The target was an HTH asnC-type domain-containing protein.

Target sequence: MLDAYDRKLLALLQEDARQTHDALAEAVNLSPTAVTRRLKRLRSEGIIRREVALVDPALFGRTLRLVVNVMLQRAQAPLVDAFKAAMDAAPEVMECYNVTGRPDFVLMVLVRDMGDYERFARAHLMNNPHVREFESLVVINTCKYRTAVPADPD

Starting minibinder sequence: SEREWDLTVYIEYEGEKAKVKVEGGFFYVEFLGEKLKLNTKEFFAYLSELIKKYKESFILIFKALN

Modelled complex:
């Protein structure tokens, strides 16, 4: 069970994971040793699932993002599972959501330009026999992107 | 066997909609006072330039014909 100190530590780490244990301890009013023990537990219990660096995609020339709505031939479990696996294997697919509503899947695709997108779409969507239709919307601007899980203040 | 695909293109800038017709492996574009005949590679390069220059919103819809 997470206590108030655990929740404060998680909130701070989700904004910047490179803080020292001394800085965290000061921020949450614990000793650095207590912070160290809590973080070890939070990691070993899988509460902190992953710690990764976020980089600017423009450094790799990947400045074009698309939202892609995908409609399958049939929304049955084997086709859904096969499509999930195909998207998991495609490095251009940054996010893949199986959703309710008109589309079966919503993808976030990151590529260098529209020529690159055409090649991706041909290889991964048009050549997939389970795909009936897909709609490509160019992202003009990423207005907000957050990974931190919101929590109530207390 | 390869599947045949229909491509519908919607492009708009400041209320002007592009006219795009795909025929015989070419894209015929009427937009912003220009008429262009582009192969596939040229068309997608053209779209990249429109995004950069005008920051256009557009939609590409691919439908399998079979």
């Amino acid at each position: 069970m997470l206590d108030a100190y655990d929740r404060k530590l998680l909130a701070l780490l989700q904004e910047d994971a490179r803080q020292t244990h001394d800085a965290l301890a000061e921020a949450v009013n614990l000793s650095p040793t207590a912070v160290t023990r809590r973080l070890k537990r939070l990691r070993s219990e899988g509460i902190i699932r992953r710690e990764v660096a976020l980089v600017d995609p423009a450094l790799f020339g990947r400045t074009l993002r698309l939202v892609v709505n995908v409609m399958l031939q049939r929304a049955q479990a084997p086709l859904v599972d096969a499509f999930k696996a195909a998207m998991d294997a495609a490095p251009e697919v940054m996010e893949c959501y199986n959703v309710t509503g008109r589309p079966d899947f919503v993808l976030m695709v990151l590529v260098r330009d529209m020529g690159d997108y055409e090649r991706f779409a041909r290889a991964h969507l048009m050549n997939n026999p389970h795909v009936r239709e897909f709609e490509s919307l160019v992202v003009i601007n990423t207005c907000k992107y957050r990974t931190a899980v919101p929590a109530d203040p207390d | 066997s390869e599947r045949e695909w229909d491509l519908t293109v919607y492009i708009e800038y400041e209320g002007e909609k592009a006219k795009v017709k795909v025929e015989g492996g070419f894209f015929y574009v009427e937009f912003l006072g220009e008429k262009l005949k582009l192969n596939t590679k040229e068309f997608f390069a053209y779209l990249s330039e429109l995004i950069k220059k005008y920051k256009e919103s557009f939609i590409l819809i691919f439908k399998a014909l079979n």

Nothing here rests on measurement; every structure and every effect on binding was predicted.

## Mutant 1: K55N

K55N, in a binder loop, was predicted to be advantageous. The lysine had only grazed target I140, whereas the shorter, uncharged asparagine settled against it, perhaps making an easier neighbor for that hydrophobic side chain. A hydrogen bond from the backbone of binder L60 to target S136 was lost, although their backbone pairing remained. This mutant became the parent, the design on which further mutations were made.

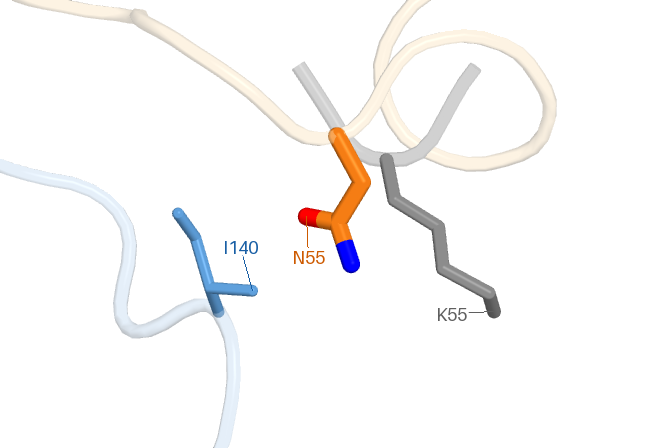
K55N beside target I140, with the old side chain in gray, the new one in orange and the target in blue. Here and below, any dashes link polar atoms that lie close in one sampled model; the text counts only contacts that most of the models share.

## Mutant 2: R3I and L47V

Combining R3I in a loop with L47V in the helix was predicted to be severely damaging. In the parent, R3 hydrogen-bonded to the backbone of target N128 and V131 and lay against P129, while binder L47 touched target M114. The mutant could not be placed reliably. Isoleucine has no side-chain donors and valine has less reach than leucine, so either mutation could have been responsible.

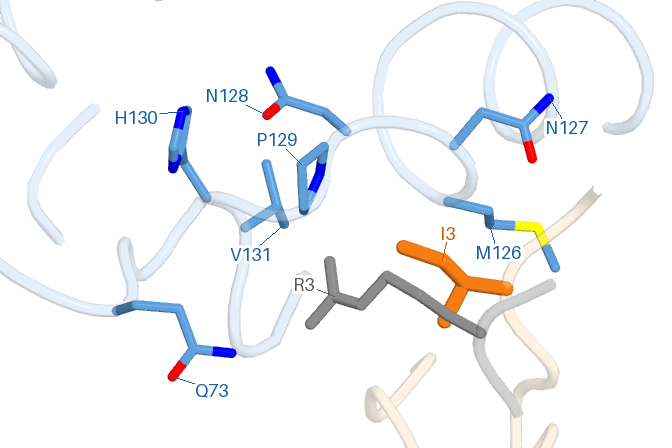
R3I with target Q73 and the stretch from M126 to V131.

## Mutant 3: I59V and L60S

I59V and L60S, neighbors on the binder's fifth strand, were together predicted to be highly damaging. I59 had rested on target E135 and L137, and L60 had paired its backbone with target S136. No dependable binding arrangement emerged for the mutant. Both mutations removed hydrophobic bulk from the strand that ran alongside the target's own, which may have undermined their pairing.

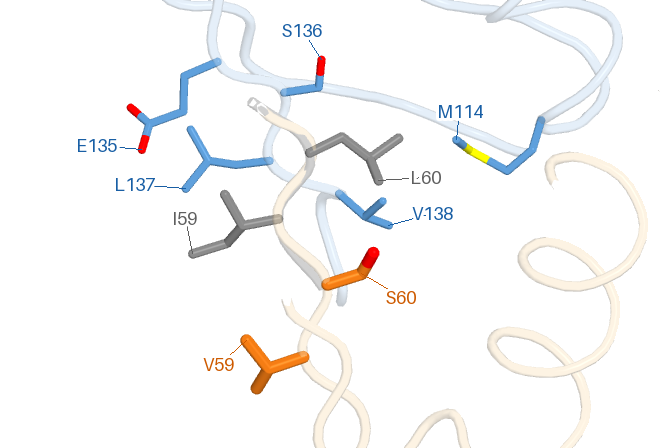
L60S and I59V superimposed on the parent's pose, with target M114 and E135 through V138.

## Mutant 4: F58I and L65K

The prediction for F58I in the fifth strand, with L65K in the terminal loop, was advantageous. F58 had leaned on target M114 and V138. Isoleucine gave up M114 but kept V138 and added a backbone hydrogen bond to it, consistent with the preference of beta-branched residues for strands. Binder position 65 had no lasting target contact before or after. Elsewhere, binder F44 and F62 reached target Y117, and binder L60 met target M114. Both mutations passed into the new parent.

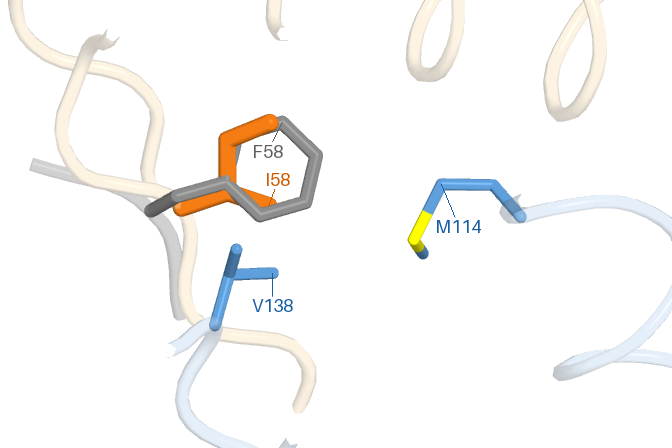
F58I with target M114 and V138.

## Mutant 5: E56F and L60S

Pairing the loop mutation E56F with L60S was predicted to be severely damaging. Binder residue 56 merely brushed target I140 in either form. S60 preserved the backbone pairing with target S136 and added a hydrogen bond to that residue, but lost leucine's packing against target M114 and Y117. Binder F44 and F62 also parted from Y117. The polar contact seemed a poor exchange for this packing, though E56F may have contributed.

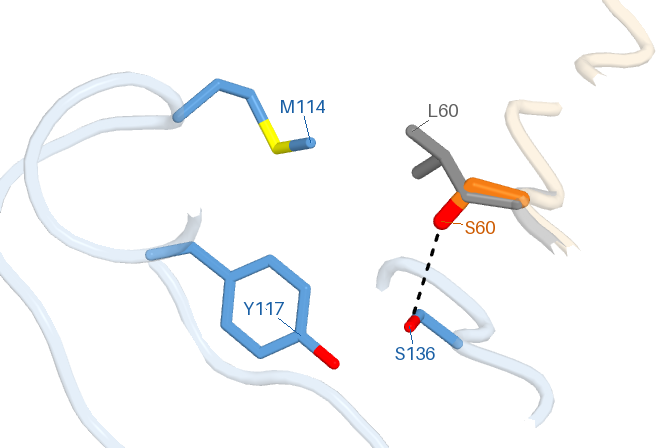
L60S with target M114, Y117 and S136.

## Mutant 6: N55Y, L60E and F62W

N55Y in the loop, with L60E and F62W in the fifth strand, was predicted to be very damaging. The parent's N55 had skimmed target I140, its L60 had lain against target M114 and Y117, and its F62 against target Y117, M126 and F134. The mutant's placement was too uncertain to assign contacts. A charge amid that largely hydrophobic surface was a plausible cause, but so was either bulky new ring.

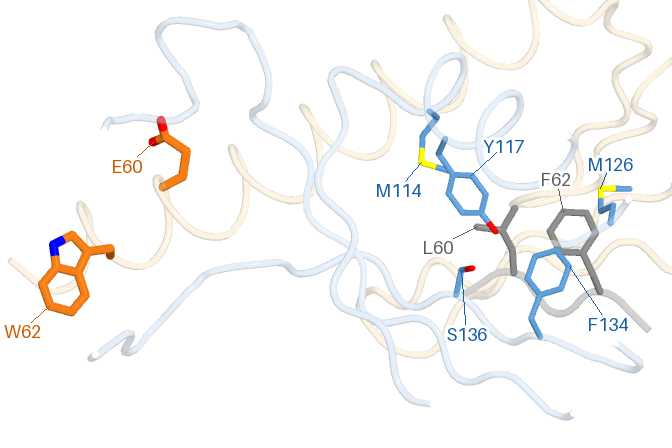
F62W and L60E overlaid on the parent's pose, with target M114, Y117, M126, F134 and S136.

## Mutant 7: N55L

On its own, the loop mutation N55L was predicted to be strongly damaging. Leucine packed against target I140, which asparagine only grazed in this parent, and the backbone of binder L60 regained a hydrogen bond to target S136. However, binder F44 and F62 lost target Y117, and binder L60 lost target M114. A closer fit at the loop may have shifted the binder at the expense of packing elsewhere.

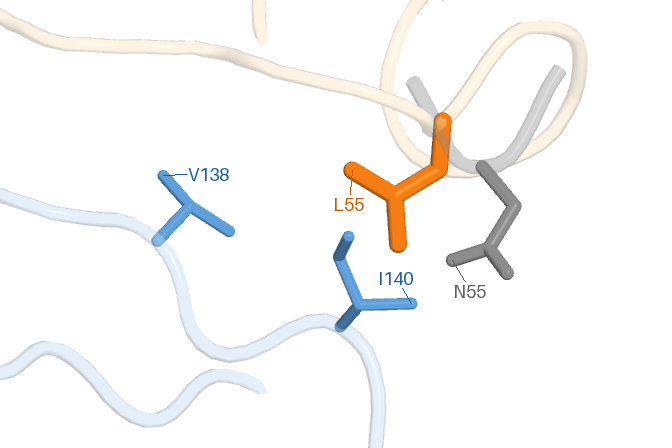
N55L with target V138 and I140.

## Mutant 8: W5I, F44Y and A64W

W5I in the first strand, F44Y in the helix and A64W in the fifth strand were jointly predicted to be severely damaging. W5 had hydrogen-bonded to the backbone of target M126 and nestled among M126, V131, R132 and F134. Binder F44 had covered target M114, Y117 and E118, and binder A64 had paired with target R132. No trustworthy complex was obtained. Isoleucine could replace neither tryptophan's broad ring nor its donor, although crowding at binder position 64 was also possible.

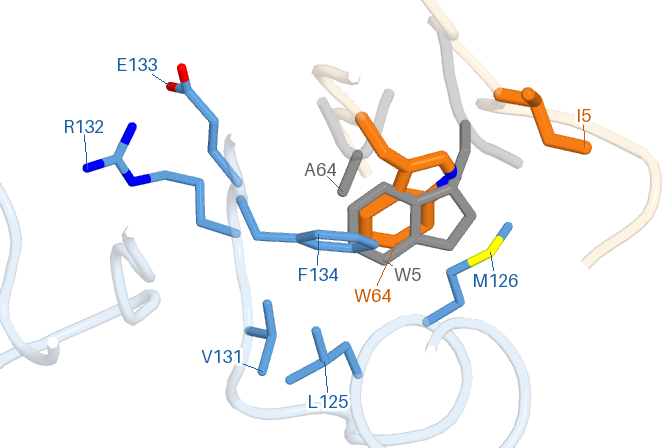
A64W and W5I placed on the parent's pose, with target L125, M126 and V131 through F134.

## Mutant 9: E56P, I59T and F62Y

E56P in the loop, with I59T and F62Y in the fifth strand, was predicted to be advantageous. T59 kept isoleucine's contact with target E135 and added L137. Binder Y62 retained the packing against target M126 and F134 and the backbone pairing with F134, but left Y117.

Binder P56 hardly touched target I140, like the glutamate before it, yet binder N55 now hydrogen-bonded to the I140 backbone, perhaps because proline stiffened the loop. Binder F44, I51 and L60 lost contact with target Y117, V138 and M114, respectively. No single mutation could be credited, and all three were carried into the new parent.

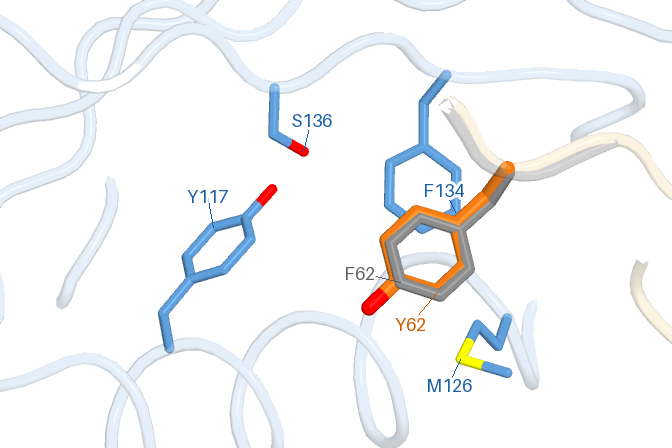
F62Y with target Y117, M126, F134 and S136.

## Mutant 10: I58F

The reversion I58F was predicted to be damaging. Phenylalanine touched target M114 as well as V138, and binder I51 regained V138. But the backbone hydrogen bond between binder residue 58 and V138 disappeared, as did the bond from binder N55 to target I140. This single mutation suggested that hydrogen bonding at this end of the strand mattered more than extra packing.

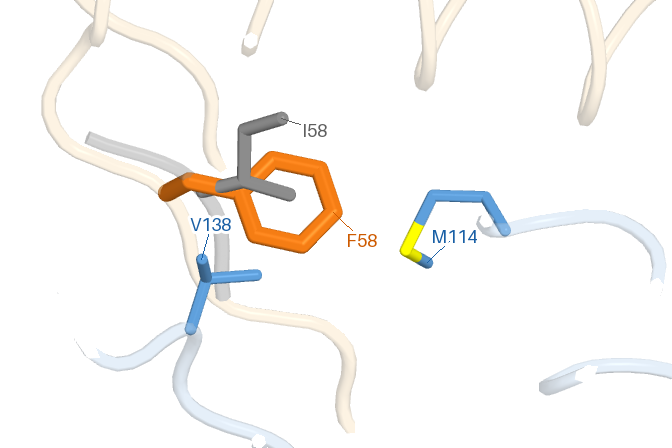
I58F with target M114 and V138.

## Mutant 11: S57Y, L60Y and K63G

Three fifth-strand mutations, S57Y, L60Y and K63G, made a mutant predicted to be highly damaging. Y57 lay more fully against target I140 than serine had, and Y60 added packing against target M114 and S136 while keeping its backbone pairing. G63 all but lost lysine's contact with target E133, which binder I61 picked up, and binder T40 left target E118. Glycine may have loosened the strand, but the contacts alone did not explain so large a decline.

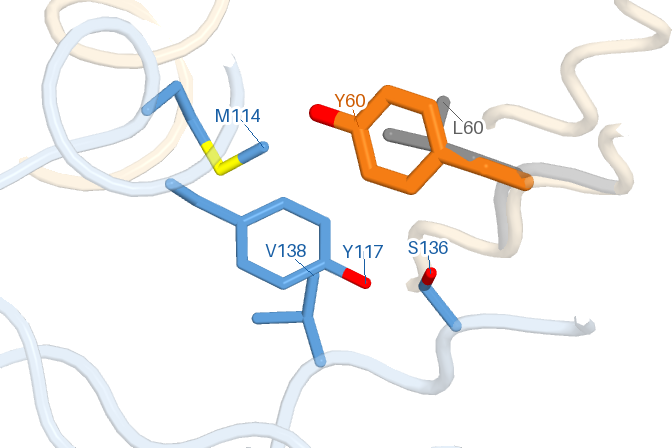
L60Y with target M114, Y117, S136 and V138.

## Mutant 12: F44R, T59I and I61Y

F44R in the helix, combined with T59I and I61Y in the fifth strand, was predicted to be damaging. R44 still lay against target M114 and E118 and formed a salt bridge with E118. Binder Y61 replaced glancing contacts with packing against target E133 and E135 and a hydrogen bond to E133. Meanwhile, binder residues 59, 40 and 51 lost target L137, E118 and L64, respectively. The new polar bonds, which must compete with water, apparently did not repay those losses.

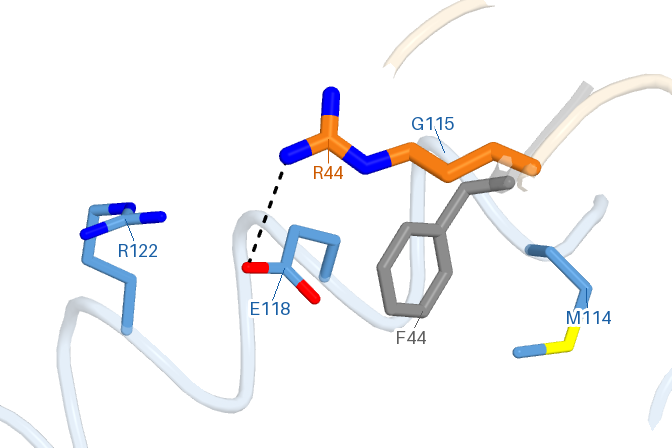
F44R with target M114, G115, E118 and R122.

## Mutant 13: L36I

L36I, in the binder's fourth strand, was predicted to be tolerated, with essentially no change. Neither side chain made persistent contact with the target, so this conservative exchange had little evident way to affect the interface. The parent was retained.

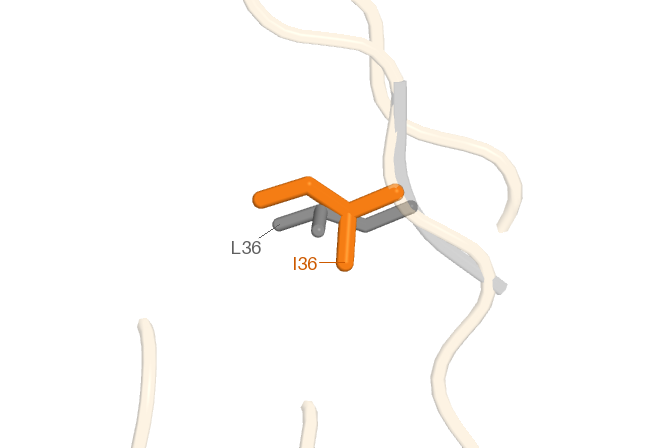
L36I, with no target residue near enough to be drawn.

## Mutant 14: E2I, F44Y and N55I

The loop mutations E2I and N55I, together with F44Y in the helix, came out as damaging in the prediction. Binder residue 2 lost a faint contact with target N127, and Y44 touched target M114 and E118 as phenylalanine had. I55 packed against target I140 but could not supply asparagine's hydrogen bond, and binder I51 lost target L64. The earlier N55L result made position 55 a reasonable suspect, without clearing the other mutations.

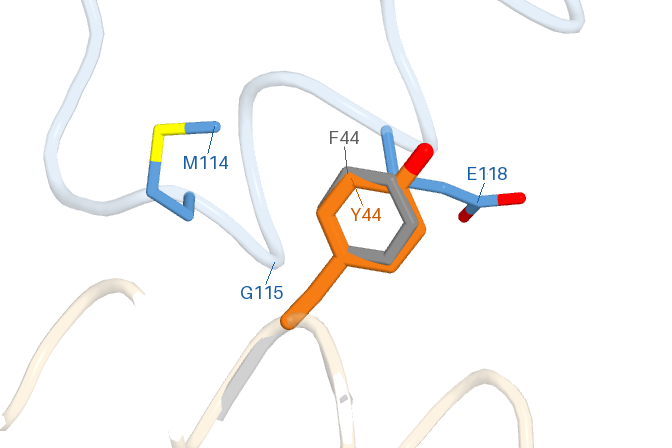
F44Y with target M114, G115 and E118.

## Mutant 15: P56W and Y62V

P56W in the loop and Y62V in the fifth strand were predicted to be severely damaging as a pair. Locally, little changed: W56 only skimmed target I140, and V62 kept tyrosine's contacts with target M126 and F134. Farther away, binder W5 lost its hydrogen bond to M126 and its packing against F134, and binder N55 lost its bond to I140, although binder I51 regained target V138. The cost therefore seemed indirect, arising from how other residues were seated.

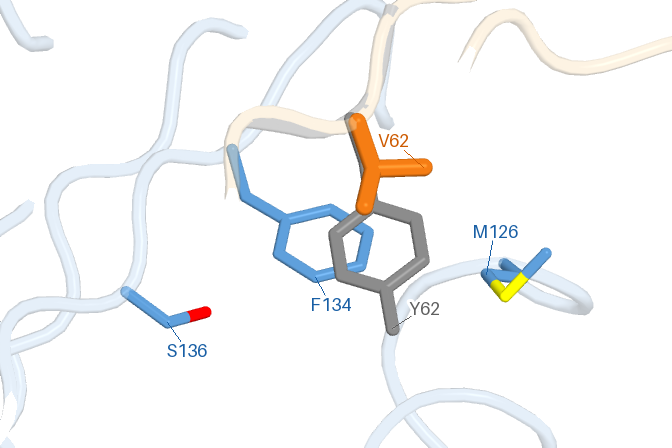
Y62V with target M126, F134 and S136.

## Mutant 16: L60H and A64I

For L60H with A64I, both in the fifth strand, the predicted effect was damaging. H60 kept the backbone pairing with target S136 and added packing against M114 and S136. Binder I64 engaged target R132 as alanine had, and binder R3 gained a hydrogen bond to the backbone of target P129. These contacts did not account for the decline.

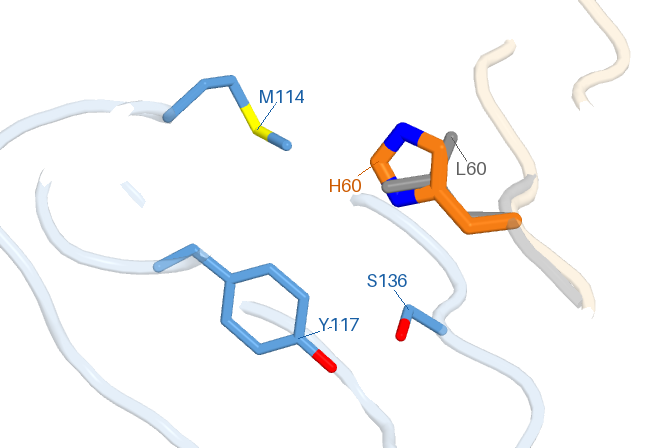
L60H with target M114, Y117 and S136.

## Mutant 17: E2S, I61V and Y62N

E2S near the N-terminus, with I61V and Y62N in the fifth strand, was predicted to be tolerated, leaving the mutant about level with the parent. S2 lost a marginal contact with target N127, and V61 stayed as loosely engaged as isoleucine. N62 gave up target M126 but kept both packing and backbone pairing with F134, while binder I51 lost target L64. An aromatic ring at binder position 62 thus appeared dispensable in this combination. The parent stayed unchanged.

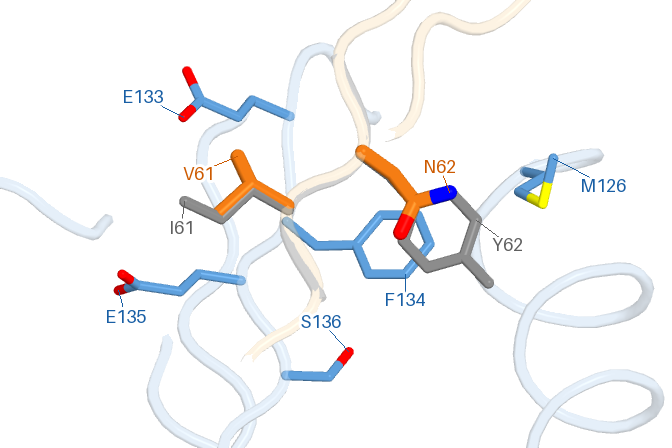
Y62N and I61V with target M126 and E133 through S136.

## What the predictions favored

The best design was mutant 9, which carried K55N, E56P, F58I, I59T, F62Y and L65K. Together these were predicted to be strongly advantageous over the start, and the interface was modelled with confidence.

Final sequence: SEREWDLTVYIEYEGEKAKVKVEGGFFYVEFLGEKLKLNTKEFFAYLSELIKKYNPSITLIYKAKN

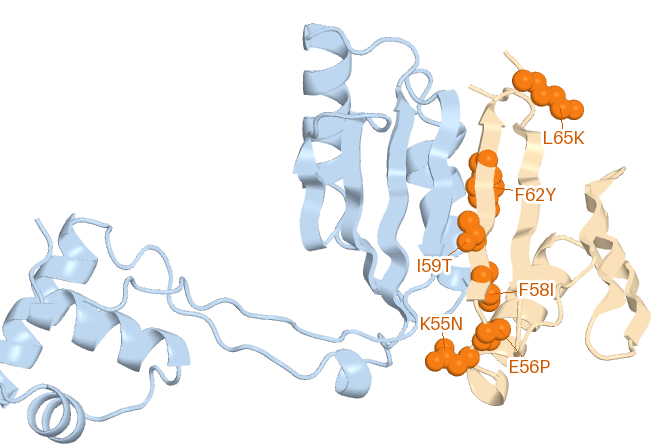
The final complex, with the target in pale blue, the binder in pale orange and side chains that differ from the start as orange spheres.

The predictions favored a binder that paired a strand with the target's, joining the backbones of binder residues 58, 60, 62 and 64 to target V138, S136, F134 and R132. Isoleucine was preferred to phenylalanine at binder position 58. At binder position 55, asparagine, able to hydrogen-bond to the backbone of target I140, was preferred to lysine or leucine. Binder P56, T59 and Y62 were supported only as a group, and position 62 accommodated phenylalanine, tyrosine or asparagine.

Around that strand, the favored design set hydrophobic helix residues F44, L47 and I51 against target M114, while its W5 and R3 donated hydrogen bonds to the target backbone at M126 and V131. Every mutant that replaced binder R3, W5, F44, L47 or L60 was predicted to be damaging, although each carried other mutations too. The predictions therefore argued for keeping those side chains, avoiding polar or aromatic replacements for L60 and hydrophobic ones for N55, and not trading the hydrogen bonds to target V138 and I140 for extra packing.